Scientist: The target is a Streptomyces protein containing a PucR C-terminal helix-turn-helix domain, and our sequence may be only part of it. The site is mostly helical, and the binder is a nanobody.

Target sequence: MATQPLLLQSEPARSAPADRSAPVRPLLPGFVALAACAGPVAPTRSWAVLGVQAMGYTDHALTRVIGRFCGRGTMVRLNGGRGHVLAPAGDRQQALRLAHRMRTEFGDAVWISVTWRPYAELAGGVREAEDVLRVVCALGRQPGVHQLDDVAVELAVASNLEVSRRLAALIEPVVKRPELLRTLEALIAADGNRARAAADLIIHRSTIDYRLGRIEALTGHSPVRVRGLQTLCTALAAHALTRPRSASPSEA

Starting nanobody: QVQLVESGGGSVQAGGSLRLSCAASGTNGLIFGMGWFRQAPGKEREGVAALGLRSGDTYYADSVKGRFTVSLDNAKNTVYLQMNSLKPEDTALYYCAAAQENVDDWLKPENYDYWGQGTQVTVSA

A model of the two together, with the target as the first chain:
């Protein structure tokens, strides 16, 4: 495999005086600049804020992959195959393009959340990206690029502790029954398509219909109706948030 | 970001009671737990009582079980610590803390991301 050359061969003129608009490094704890992305940075007022969770990557491997395509001024904070990336971006579309490029470099092994914030809001951006990532992973969503709008309902519910706890309790009988839980998760992943969910689980259609009837009986909500499935999906997210983050893939 | 304001500290004689309050604001992101910690002069900060906000479960240090109760008022975003049967050894600076991660041990200070300024509790013999 060919080694990537150092990307900092020519140096553009430096930014404006500090008192006007000179970019400053984000002051968030634990973020460090990548050597591959080092060098002079033009003034920027806005940043791409990404959450990243990569299966099977060490922090070193994540850093190497990010370093192959990162722009100047990129900063990272990684721990255990998970973390955040901050990169200057002039608008939301640039932030989205960075997220999709990262997805391409990692393939199907990565969940990415992305937002775009001015410098003054970077801490809030990191929290948004983390919360989106957490909910996306809790719901068993596919690897790829995710934004707040993809989980806005789930996050709004999570922000209301009383409702969140009630919904987590509502779904507890299903969570305690592994076959029902797997069935509901498969239905959500199949976007409500029962035939696809049954195929993914390698079960007969009559079996999935029986299990969905059990879920409705236990919860009072029909997974085969749009509103019922929405409630059950939101309840699963709320329930997942009651548990400590799972350990590595070797966990049972 | 998240700001925590403690109140309710003060001086009381042994056997007395105090209720500490911790109001949380600036909720930019999910909060998973809140806890009370204390630090006496020359000692390390230790966990006293905590609440897993998502589960509703409560956790107590052995030295305060049965005497202290932690609770939450969702409407006010406020966590309380009711301290009964106070002893001179409960004298310390009490801190409220909030965590943005769900954890296995809510009494460990290293699991918390935001901290209040602290409120003094002094228990006279």

Colleague: Numbering runs sequentially along each chain, without an antibody scheme. Every structure and binding verdict here is computed, not measured. The target offers a charged stretch from R127 to R134, a largely nonpolar surface including L155, A158, L161 and L241, and a loop at R243 and P244.

Scientist: How would you rate L30H for affinity: positive, negative or null?

Colleague: Strongly negative, the predictions say. The binder's L30, in CDR1, rests against the target's D131, L155 and A158, and its backbone hydrogen-bonds to D131. The mutant has no reliable pose. A polar ring probably suits that greasy spot poorly.

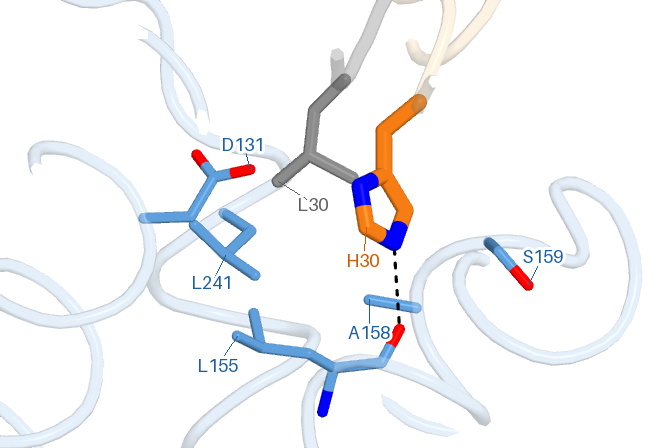
L30H by the target's D131, L155 and A158, with the old side chain gray, the new one orange and target residues blue. Only one of the repeated predictions is pictured each time, with dashes for its possible hydrogen bonds; the discussion ignores those that don't recur across predictions.

Scientist: Would I regret ordering R54E?

Colleague: Probably; predicted binding gets much worse. R54, in CDR2, lies against the target's L161, L241 and T242 and hydrogen-bonds to the A158 backbone. With glutamate, the binder can't be placed confidently. A shorter, acidic side chain presumably loses the bond and puts a negative charge among leucines.

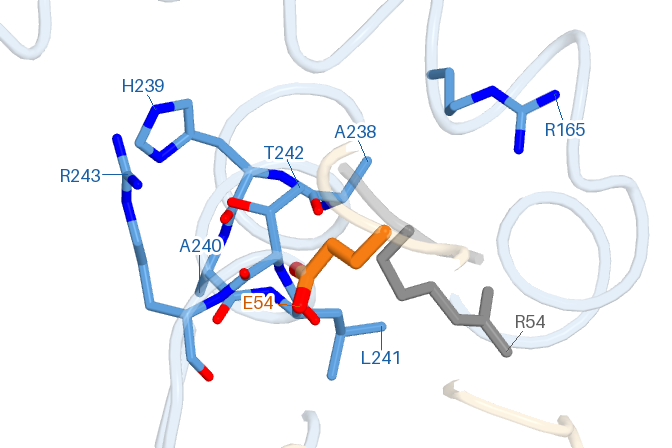
R54E overlaid on the earlier pose, near the target's R165, L241 and T242.

Scientist: Is L53Q an upgrade?

Colleague: No, it's a large predicted downgrade, with no dependable pose. Also in CDR2, L53 touches the target's L161 and hydrogen-bonds through its backbone to R165. Glutamine could keep a backbone bond, so I suspect the loss of leucine-to-leucine packing.

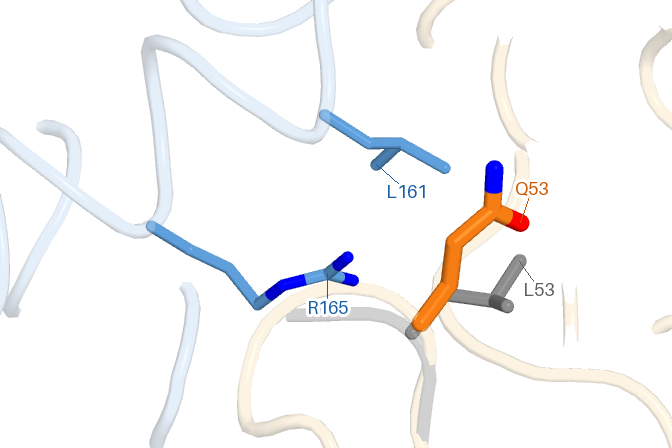
L53Q overlaid on the earlier pose, beside the target's L161 and R165.

Scientist: Does F32W favor or disfavor the complex?

Colleague: It heavily disfavors it in the model. F32, in CDR1, sits against the target's L241, whereas the mutant finds no convincing placement. Tryptophan is still aromatic, but may be too bulky here.

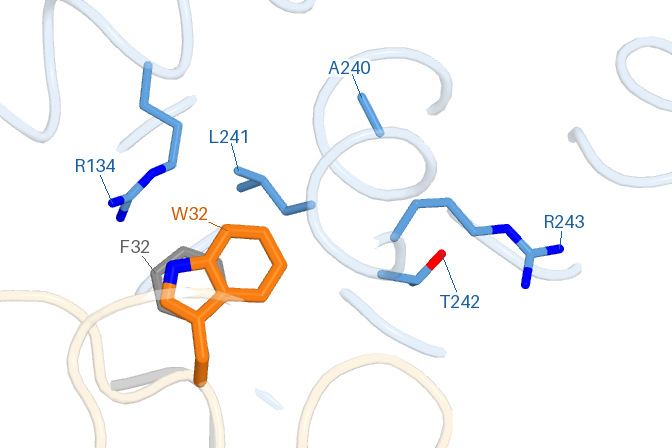
F32W overlaid on the earlier pose, near the target's R134 and L241.

Scientist: Could Q100R boost binding?

Colleague: Yes, a boost is predicted. Q100, in CDR3, hydrogen-bonds to the target's R127 and, through its backbone, to R134. Arginine instead forms a salt bridge with D131 and leans on R127. The new charge pairing plausibly outweighs having two positive charges close together. This mutant becomes the current lead.

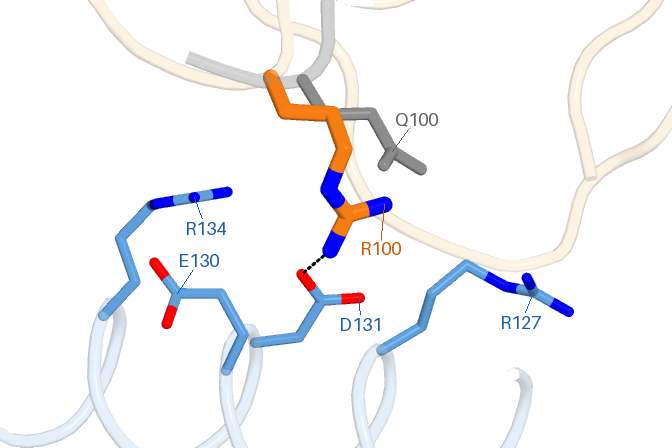
Q100R among the target's R127, E130, D131 and R134.

Scientist: Is that lead improved by L30I?

Colleague: It appears not; predicted binding worsens sharply. Leucine's contacts with the target's D131, L155 and A158 give way to an uncertain pose. Isoleucine is just as greasy but branches nearer the backbone, so shape seems to matter too.

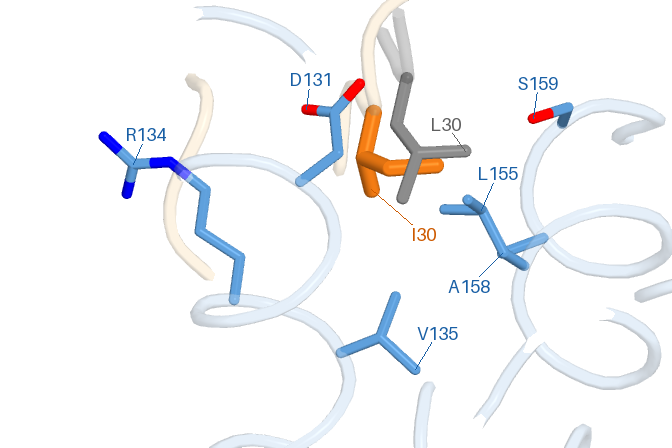
L30I near the target's D131, V135, L155 and A158.

Scientist: What's your rating for N102R?

Colleague: Very negative for predicted affinity. N102, in CDR3, hydrogen-bonds to the target's backbone at L241 and R243 and nestles against R243. No trustworthy pose emerges with arginine, which is probably too long to reproduce those bonds and may be repelled by R243.

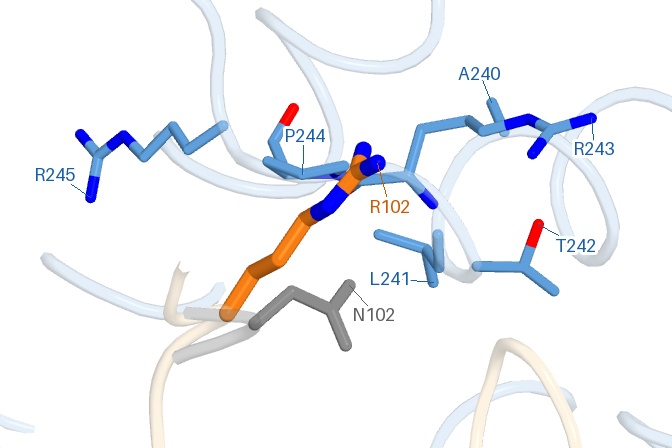
N102R overlaid on the earlier pose, by the target's L241, R243 and P244.

Scientist: Is E101Y an order I'd regret?

Colleague: Probably, since modelled binding falls steeply. In the current lead, CDR3's E101 makes a salt bridge with the target's R82, though it also sits near the acidic E130. Tyrosine leaves the pose unresolved. Losing the bridge and adding bulk likely cost more than removing any repulsion gains.

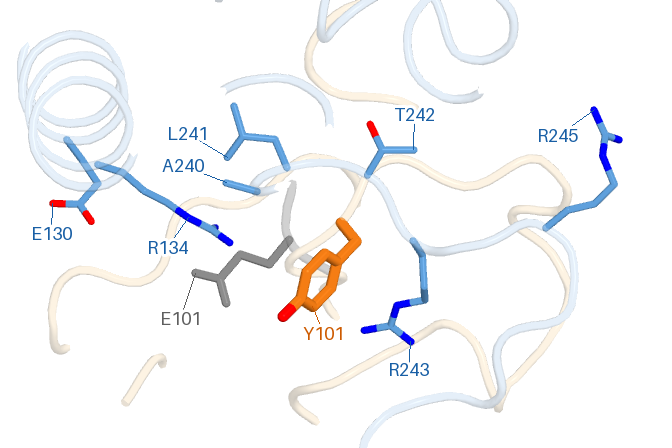
E101Y near the target's E130, R134 and R243.

Scientist: Is N28S an upgrade over the current lead?

Colleague: Yes, a predicted upgrade. N28, in CDR1, presses on the target's R127, while the smaller serine only grazes it. The contacts don't explain the gain. The current lead is now N28S+Q100R.

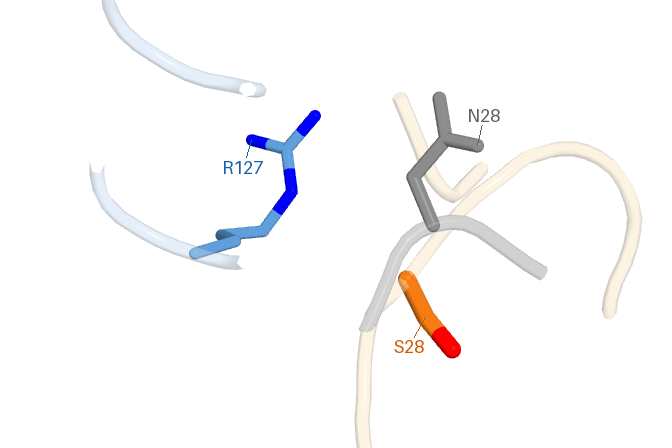
N28S beside the target's R127.

Scientist: Is complex formation favored by L30R?

Colleague: It's strongly disfavored, as modelled. You might expect arginine to pair with the target's D131, but no firm pose appears. A long, charged side chain probably can't replace leucine's fit against L155 and A158.

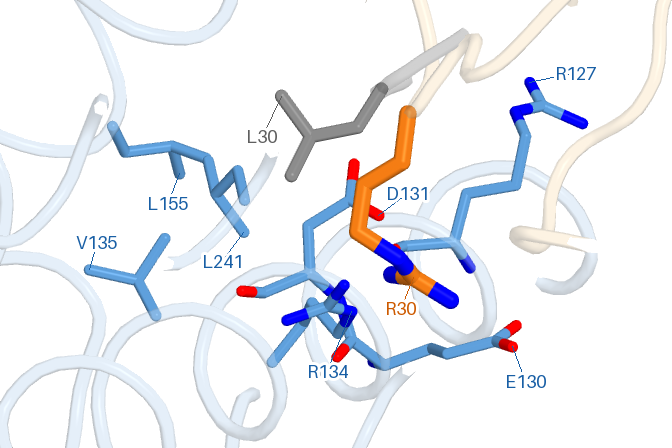
L30R overlaid on the earlier pose, near the target's E130, D131 and L155.

Scientist: Could R54Y strengthen binding?

Colleague: Yes, it's expected to. Tyrosine keeps arginine's hydrogen bond to the target's A158 backbone and its packing on L161, L241 and T242. It trades a hydrogen bond to S164 for packing there, and also lies against A158. A neutral ring with a hydroxyl may cover this surface better, consistent with glutamate's poor showing.

The pose also shifts. The binder's F32 exchanges the target's R134 for A138, S55 reaches T242, E101 gains a bridge to R82 that the preceding lead lacks, and N74 leaves E162. The benefit may therefore be spread out. R54Y joins the current lead.

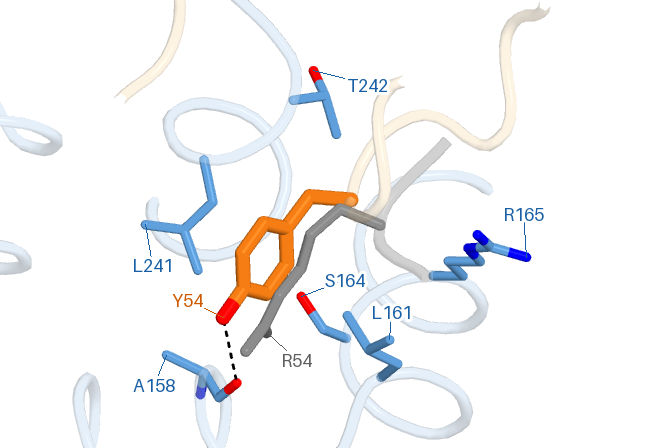
R54Y among the target's A158, L161, S164, L241 and T242.

Scientist: Is the binder improved by D113N?

Colleague: It appears not; predicted binding hardly changes. D113, in CDR3, only brushes the target's R82, and asparagine makes no consistent contact. The pose moves, but this charge seems dispensable. The current lead stays.

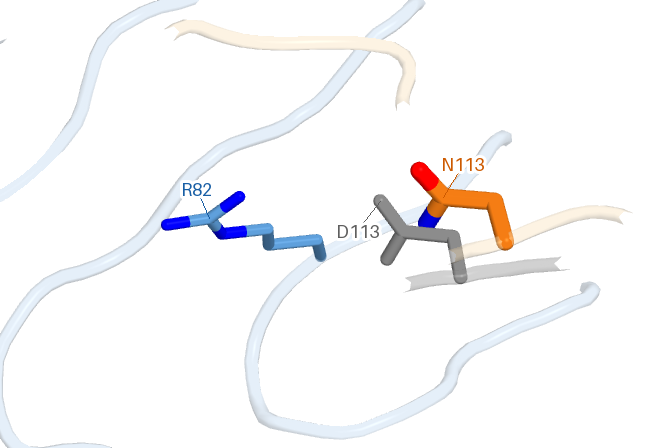
D113N with the target's R82.

Scientist: Positive, negative or null for D104E?

Colleague: Null for predicted affinity. D104, in CDR3, skims the target's P244, and the longer glutamate settles against it. That extra contact apparently adds little, so the edit isn't kept.

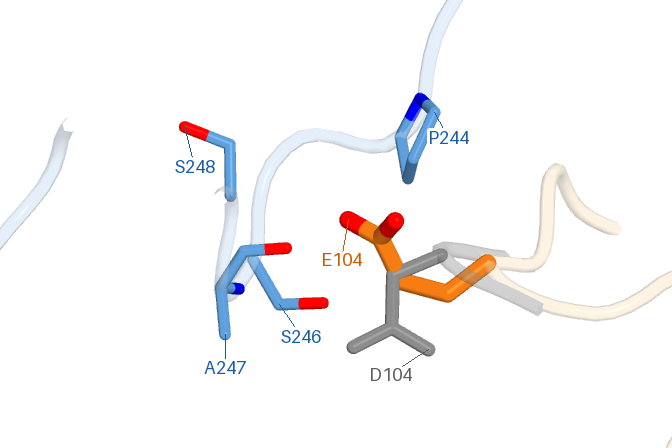
D104E near the target's P244 and S246 to S248.

Scientist: Would I regret V103Y?

Colleague: Not really; expected binding is about the same. V103, in CDR3, scarcely meets the target's P244, while tyrosine spreads over R245, A247, S248 and P249. The binder's N102 gains a backbone hydrogen bond with R245 but stops packing on R243, L30 picks up V135, and D104 rests on P244. The target's tail may be too flexible to reward the extra contact. The current lead is unchanged.

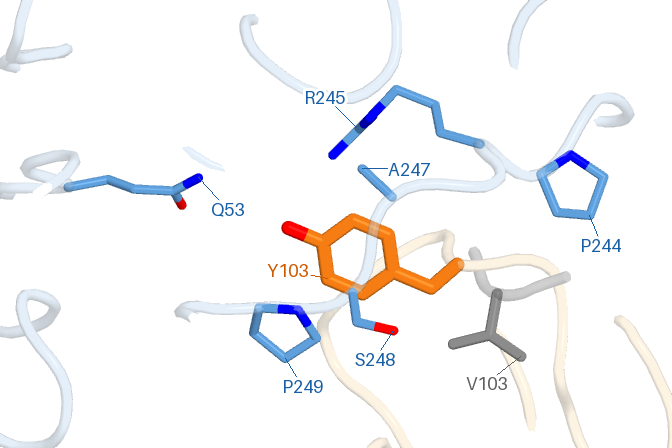
V103Y along the target's P244, R245 and A247 to P249.

Scientist: Is L30N an upgrade?

Colleague: No, the predicted downgrade is severe. Leucine still lies on the target's L155 and A158, with its backbone bonded to D131, and asparagine yields no credible pose. It is similar in size but polar, which suggests the spot needs both leucine's shape and its greasiness.

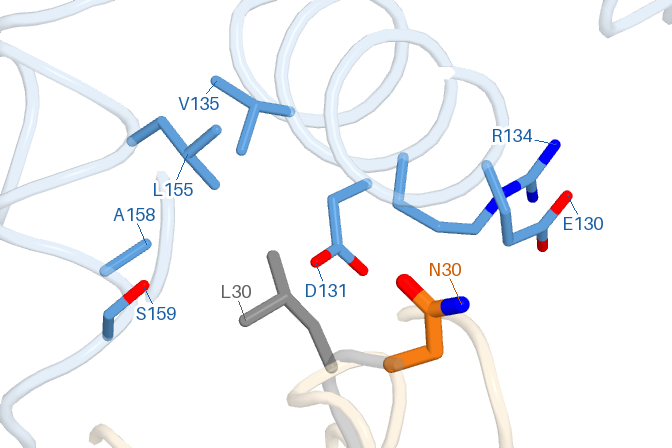
L30N overlaid on the earlier pose, near the target's D131, L155 and A158.

Scientist: Does E101W favor the complex?

Colleague: It greatly disfavors it in the predictions. E101 now bridges both R82 and R134 on the target, and the mutant has no well-defined placement. Like tyrosine, tryptophan is bulky and uncharged, so it presumably can't substitute for the acid.

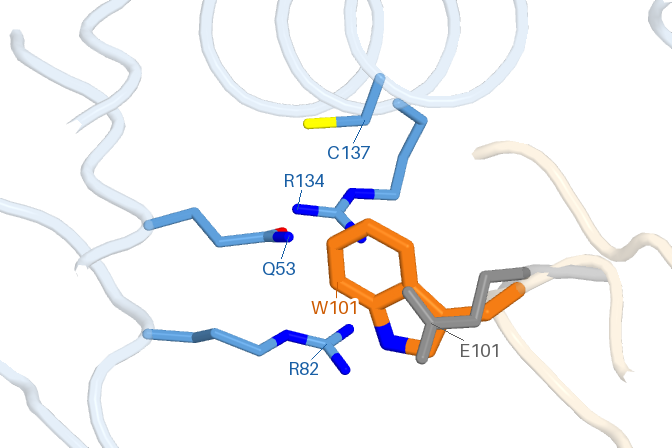
E101W overlaid on the earlier pose, near the target's R82 and R134.

Scientist: Which design comes out best overall?

Colleague: N28S+R54Y+Q100R. Its predicted binding is far better than the start's, though the interface is only moderately certain.

Final nanobody: QVQLVESGGGSVQAGGSLRLSCAASGTSGLIFGMGWFRQAPGKEREGVAALGLYSGDTYYADSVKGRFTVSLDNAKNTVYLQMNSLKPEDTALYYCAAARENVDDWLKPENYDYWGQGTQVTVSA

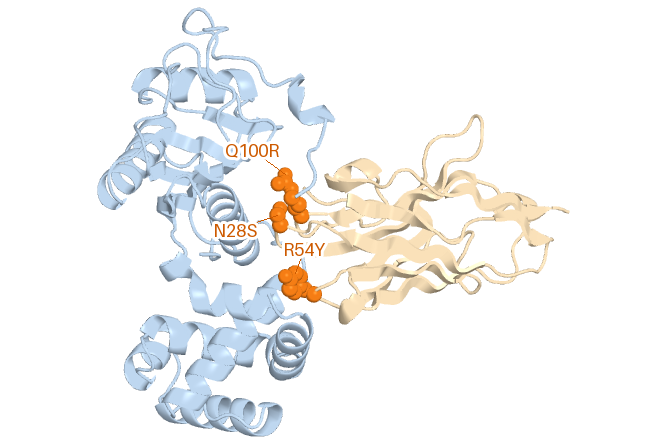
The final complex, with the target pale blue, the binder pale orange and the changed side chains as orange spheres.

Scientist: So what does this target want from a binder?

Colleague: The predictions favor a close nonpolar fit: the binder's L30 against the target's L155 and A158, F32 against A138 and L241, and L53 against L161. At binder position 54 they prefer tyrosine, which packs broadly and hydrogen-bonds to the A158 backbone.

In CDR3, they favor the compact N102 for bonding to the target's backbone, the acidic E101 for R82 and R134, and R100 for a nearby acid, which is E130 in the final model, despite R82 lying close. Serine is preferred to asparagine at 28, while the edits at 103, 104 and 113 make little difference.

They argue against polar or differently branched replacements at 30, glutamine at 53, tryptophan at 32, an acid at 54, aromatics at 101 and arginine at 102.